Researcher: The target is the bacterial phosphocarrier protein HPr: MSQKIRLNETADVKEFVQAASKCDFDVDISYNRVIIDAKSILGILSMDLTKVLTVTCHGEDHEFNRFLQKFAVA

The starting binder is a nanobody: QVQLVESGGGLVQAGGSLRLSCAASGYISHIIVMGWYRQAPGKERELVAGINLRNGGLYYADSVKGRFTISRDNAKNTVYLQMNSLKPEDTAVYYCAALKEDGTYTTYWGQGTQVTVSS

Predicted structure:
């Protein structure tokens, strides 16, 4: 499962990490060749947040998928 | 392989100020983000402030914005957290963290320093 998103402001980052952390499976966030643990806010801060980022879920959580639509770009 | 040493914690009255320091040593090449987490009794650990060492980007939790300032030493892998207008709610163990760009993007943690804000 993957979804393209954009995180536009600081509150978005915190909210995203909190939601990802509730998943029982690994969640990755990536841009280009860089893959970061989406549950690590420090890791997300290493990314260029002006870019469209890809969220990859290694499981299924309908509540999280619905949450991701808030930031969806494609 | 990376050691983080915090200092500057202590007991302070509400409205007061403290400055935390975190020095990184060891194999410190490729440290790309540093930050401060805190954990209060009965609460989850939260990132309070972070700095991207490559581009200077800053992060602050909403609860500390305007009161806390993260900064770095230009010459060293040392970061500071200036904490102003302290509130009892800021009472926590503060942990320094550093993200190293290695194969797994490893996060290193300090031992923590206690900050206690009395009313």
């Amino acid at each position: 499962m993957s979804q393209k998103i954009r995180l536009n402001e600081t509150a978005d980052v915190k909210e995203f990490v909190q939601a990802a952390s509730k998943c029982d499976f690994d969640v990755d966030i990536s841009y280009n060749r860089v893959i970061i643990d989406a549950k690590s806010i420090l890791g997300i801060l290493s990314m260029d947040l002006t870019k469209v980022l890809t969220v990859t879920c290694h499981g299924e959580d309908h509540e999280f998928n619905r949450f991701l639509q808030k930031f969806a770009v494609a | 392989q990376v050691q983080l040493v915090e200092s500057g914690g202590g007991l302070v009255q509400a409205g007061g100020s403290l400055r935390l320091s975190c020095a990184a040593s060891g194999y410190i090449s490729h440290i790309i983000v540093m930050g401060w987490y805190r954990q209060a009794p009965g609460k989850e650990r939260e990132l309070v402030a972070g700095i991207n060492l490559r581009n200077g980007g800053l992060y602050y939790a909403d609860s500390v914005k305007g009161r806390f300032t993260i900064s770095r030493d230009n010459a060293k892998n040392t970061v500071y957290l200036q904490m102003n207008s302290l509130k009892p709610e800021d009472t926590a163990v503060y942990y320094c963290a550093a993200l190293k760009e290695d194969g797994t993007y490893t996060t290193y943690w300090g031992q923590g320093t206690q900050v206690t804000v009395s009313s």

Where is the binding site?

Modeller: It spans HPr's helical residues Thr10, Lys14, Ile41, Leu42, Gly43, Leu45 and Ser46, strand residues Val34, Ile35 and Ile36, and loop residues Ser40, Met47 and Asp48. All structures and binding effects here come from computation, not measurement. Numbering runs sequentially along each chain, without an antibody scheme.

Researcher: Take the nanobody with lysine in place of Tyr59 and leucine in place of Ala98, in binding loops CDR2 and CDR3. Is that a gain or a loss?

Modeller: The starting design, our baseline, has no reliable placement on HPr, so its contacts are unknown. The prediction is a loss. This candidate cannot be placed either, leaving the cause open.

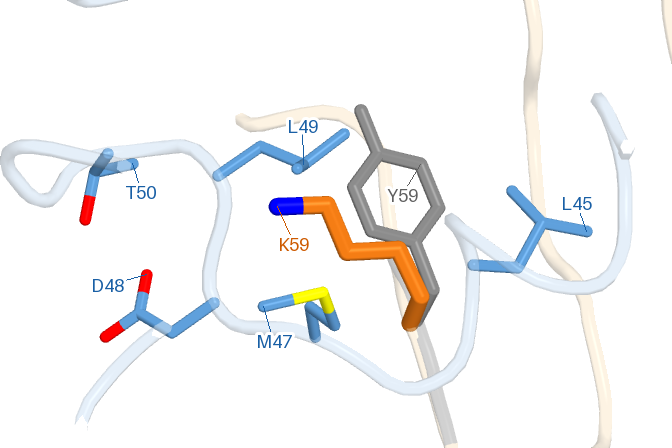
Lysine in place of Tyr59 near HPr's Leu45, Met47 and Asp48, with the old binder overlaid on the new pose, the old side chain gray, the new orange and target residues blue. Throughout, dashed lines are the polar contacts of just the one model drawn; the text goes by what most predictions agree on, which may be fewer bonds.

Researcher: Does glutamate in place of Thr107, in CDR3, reduce affinity?

Modeller: No, predicted affinity seems steady. The binding geometry remains uncertain, and the baseline stays.

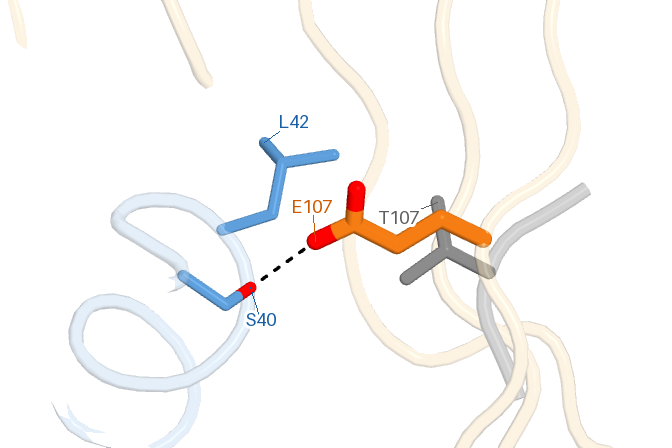
Glutamate in place of Thr107, with HPr's Ser40 and Leu42.

Researcher: Are asparagine in place of Gly50, in CDR2, and glycine in place of Ala97, in CDR3, bad news for binding?

Modeller: Yes, the pair is predicted to be bad news and is dropped. There are no dependable contacts to explain why.

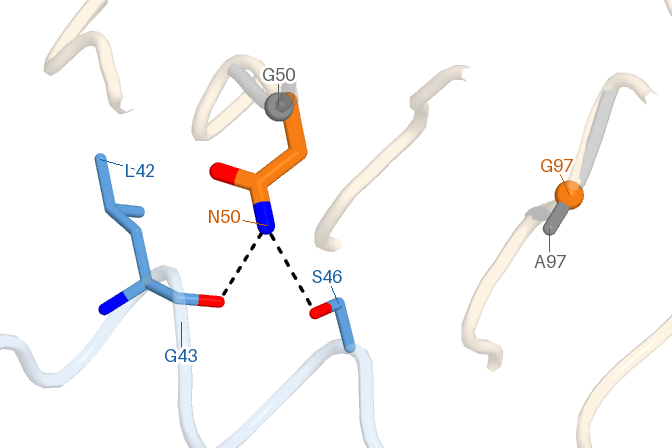
Asparagine in place of Gly50 and glycine in place of Ala97 near HPr's Leu42, Gly43 and Ser46, with the old binder overlaid on the new pose.

Researcher: Does leucine in place of Ile32, in CDR1, disrupt association?

Modeller: No, modelled association is about the same. Moving this hydrophobic side chain's branch point leaves the placement unresolved, and the baseline stands.

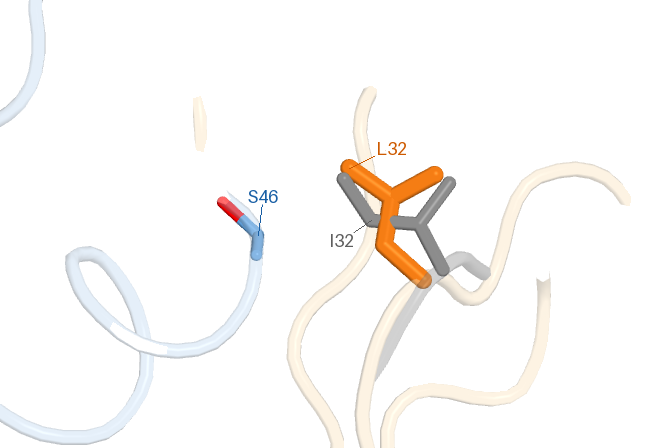
Leucine in place of Ile32, with HPr's Ser46.

Researcher: Is lysine in place of Arg54, in CDR2, with glycine in place of Ala98, in CDR3, a gain or a loss?

Modeller: Seemingly neither; it computes as a wash. The lysine preserves the positive charge, neither new residue holds a contact with HPr, and neither is kept.

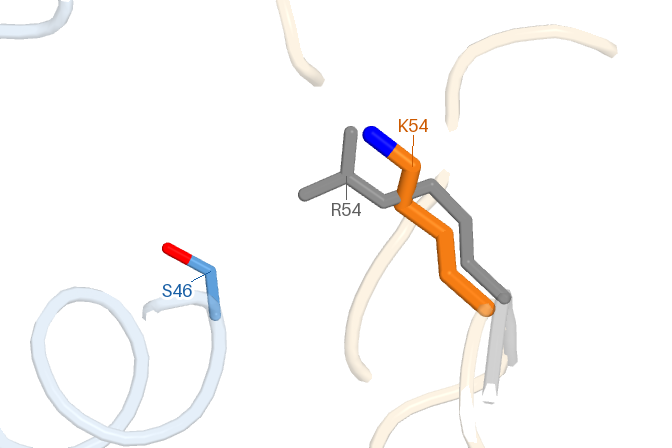
Lysine in place of Arg54, with HPr's Ser46.

Researcher: Does threonine in place of Ile28, in CDR1, lower affinity?

Modeller: No, expected affinity hardly moves. The smaller, more polar side chain leaves the geometry unsettled, so isoleucine stays.

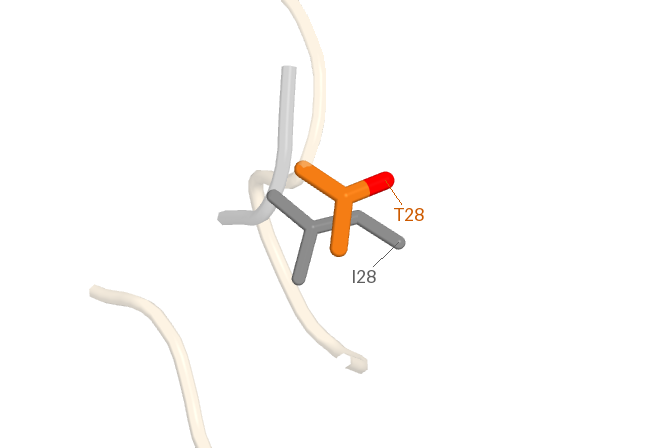
Threonine in place of Ile28, with no HPr residue close enough to draw.

Researcher: Is it bad news to put leucine in place of Gly50, in CDR2, and valine in place of Leu99, in CDR3?

Modeller: Yes, predicted binding weakens, and both are dropped. Each candidate that enlarges Gly50 fares worse, perhaps from crowding, but each has a second replacement and no trustworthy placement.

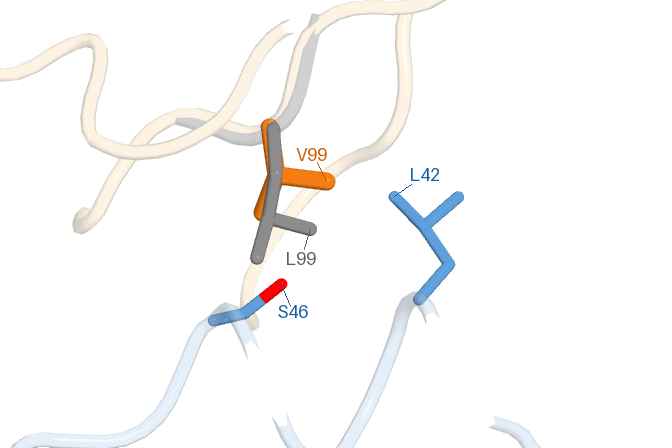
Valine in place of Leu99 near HPr's Leu42 and Ser46, with the old binder overlaid on the new pose.

Researcher: Does leucine in place of Ile32, combined with arginine in place of Glu101 in CDR3, disrupt association?

Modeller: No, predicted association is promoted, and this becomes the baseline. The nanobody now has a defined position, with Leu32 against HPr's Ser46, while Arg101 makes no lasting contact. Since the leucine alone changes little, the charge reversal presumably matters, by itself or in combination, though the contacts do not show how.

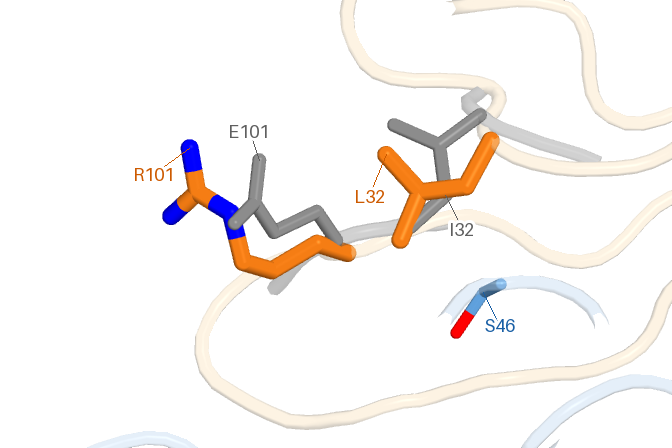
Leucine in place of Ile32 and arginine in place of Glu101, with HPr's Ser46.

Researcher: On this baseline, is glutamate in place of Thr107 a gain or a loss?

Modeller: The threonine only grazes HPr's Leu42. The replacement is a predicted gain and is carried forward. Glu107 hydrogen-bonds to HPr's Ser40, its longer side chain plausibly bringing an acceptor within reach. The same replacement is neutral in the starting design, so its benefit may depend on an already settled interface.

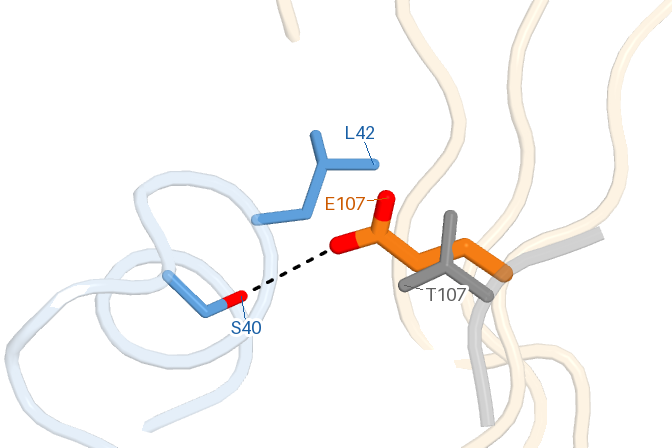
Glutamate in place of Thr107, with HPr's Ser40 and Leu42.

Researcher: Does leucine in place of Asn55, in CDR2, reduce affinity?

Modeller: The asparagine just brushes HPr's Met47. Computed affinity increases, so leucine joins the baseline. It rests against HPr's Asp48. Leucine cannot pair with that charge, so the benefit probably comes from a closer fit against the loop.

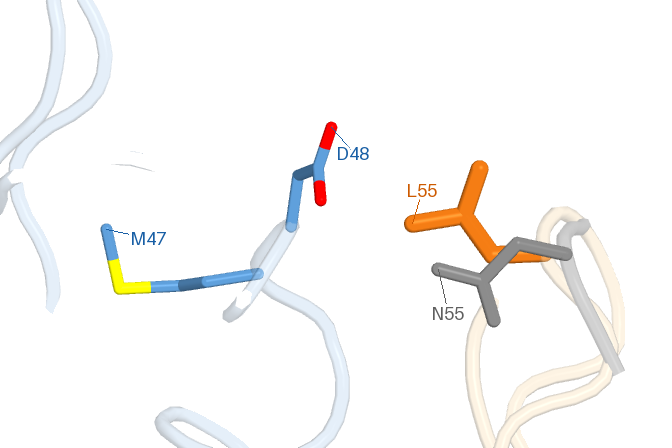
Leucine in place of Asn55, with HPr's Met47 and Asp48.

Researcher: Are threonine in place of Leu32, in CDR1, and glycine in place of Asn52, in CDR2, bad news?

Modeller: Leu32 sits against HPr's Ser46, and Asn52 hydrogen-bonds to the target backbone at Leu45 and Ser46. The prediction is very bad news, and the baseline stays. The nanobody loses its defined placement. Threonine offers less nonpolar surface and glycine has no amide side chain for those bonds, so either could be responsible.

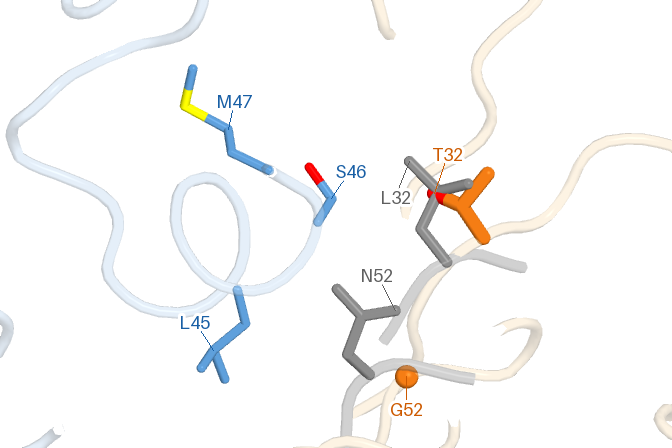
Threonine in place of Leu32 and glycine in place of Asn52, with HPr's Leu45, Ser46 and Met47.

Researcher: Do valine in place of Leu55, in CDR2, and aspartate in place of Thr104, in CDR3, disrupt association?

Modeller: Leu55 leans on HPr's Asp48, while Thr104 has no persistent partner. Modelled association is severely disrupted, so neither is kept. Neither new residue holds a target contact. Valine may be too short to reach Asp48, but the added negative charge could also contribute.

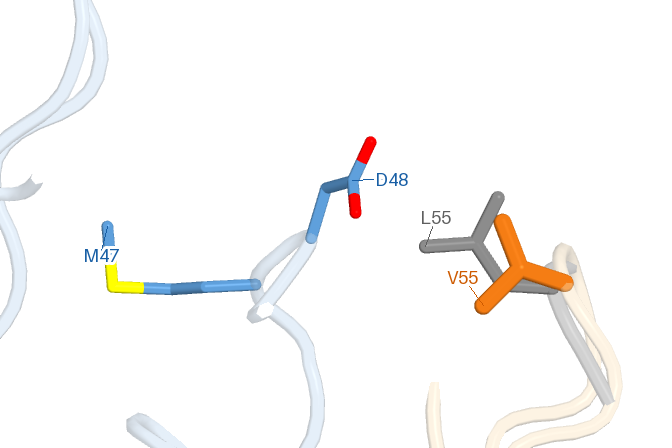
Valine in place of Leu55, with HPr's Met47 and Asp48.

Researcher: Is tyrosine in place of Leu55, the residue against HPr's Asp48, a gain or a loss?

Modeller: A predicted loss, so leucine stays. Tyrosine lies against both Met47 and Asp48 of HPr, so the contacts alone do not explain it. The bulky ring may fit this loop less comfortably than leucine.

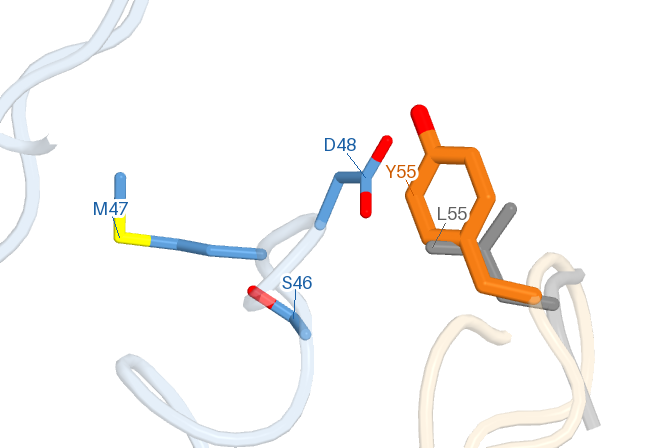
Tyrosine in place of Leu55, with HPr's Ser46, Met47 and Asp48.

Researcher: Does tyrosine in place of Thr104 reduce affinity?

Modeller: That CDR3 threonine has no regular contact with HPr, and predicted affinity holds steady. The ring finds no partner either, which probably explains the indifference. The baseline is unchanged.

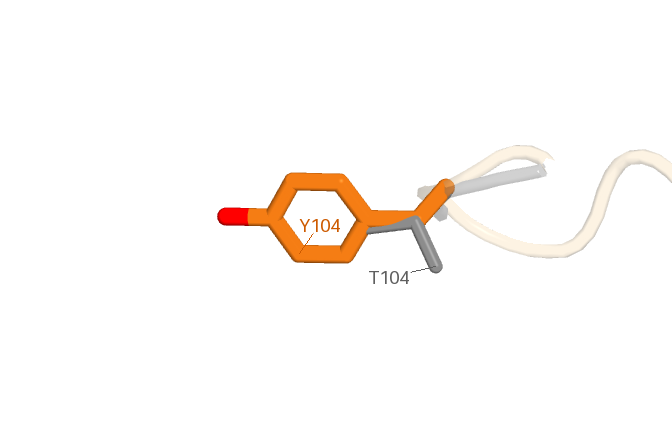
Tyrosine in place of Thr104, with no HPr residue close enough to draw.

Researcher: Are serine in place of Gly57, in CDR2, and tyrosine in place of Gly103, in CDR3, bad news?

Modeller: Neither glycine consistently touches HPr. The pair is good news for predicted binding and enters the baseline. The new residues make no lasting contacts either. Replacing flexible glycines might steady the loops, but that is conjecture, and neither can be credited alone.

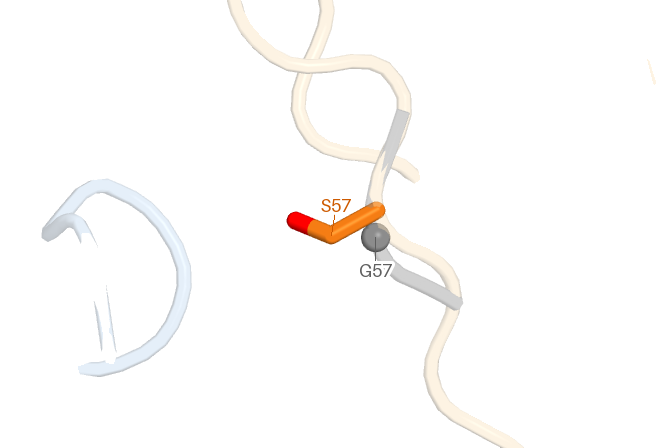
Serine in place of Gly57, with no HPr residue close enough to draw.

Researcher: Does asparagine in place of Leu32, which rests on HPr's Ser46, disrupt association?

Modeller: Yes, computed association suffers badly, and leucine stays. The nanobody can no longer be placed reliably. Asparagine is roughly leucine's shape but polar, suggesting that this CDR1 position needs hydrophobic character, consistent with the threonine candidate.

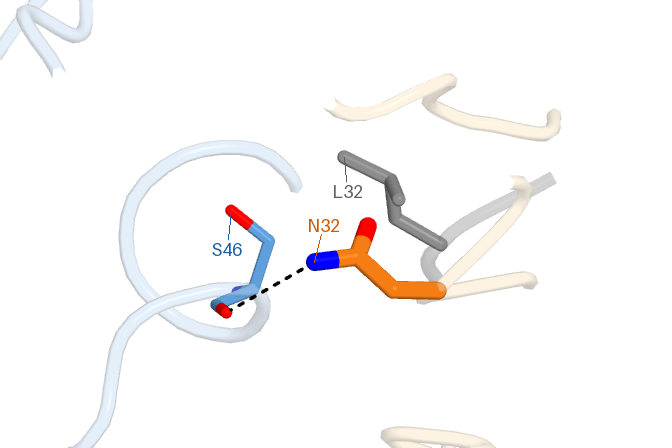
Asparagine in place of Leu32, with HPr's Ser46.

Researcher: Which design is best overall?

Modeller: The one that carries forward Leu32, Leu55, Ser57, Arg101, Tyr103 and Glu107: QVQLVESGGGLVQAGGSLRLSCAASGYISHILVMGWYRQAPGKERELVAGINLRLGSLYYADSVKGRFTISRDNAKNTVYLQMNSLKPEDTAVYYCAALKRDYTYTEYWGQGTQVTVSS

Its interface is modelled with confidence, and it is predicted to bind far better than the start.

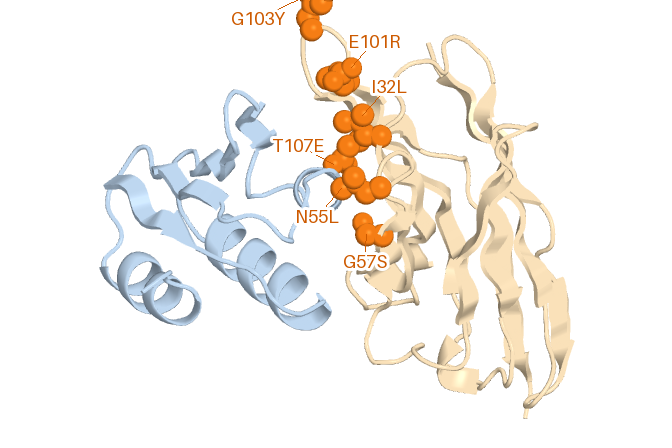
The whole final complex, with HPr pale blue, the nanobody pale orange and side chains that differ from the start as orange spheres.

Researcher: What does this target want from a binder?

Modeller: The predictions favor nonpolar and aromatic cover for its hydrophobic patch. The nanobody's framework residues Tyr37 and Leu47, with Leu99, gather around HPr's Leu42, and Leu47 also meets HPr's Ile41. Binder Tyr59 covers target Thr10, Ile41 and Leu45, binder Val33 meets target Leu45 and Ser46, and binder Tyr105 lies on target Ile36. No candidate isolates these binder residues, nor Asn52, whose amide bonds to the target backbone.

Single replacements give firmer support to hydrophobic Leu32 against HPr's Ser46, medium-sized Leu55 against its Asp48, and Glu107 as a hydrogen-bond acceptor for its Ser40. The predictions also favor keeping Ser57, Arg101 and Tyr103, though their individual roles are unclear. They argue against a polar residue at binder position 32, a bulky ring at 55 and, less certainly, shortening Leu55, removing Asn52's side chain or enlarging Gly50.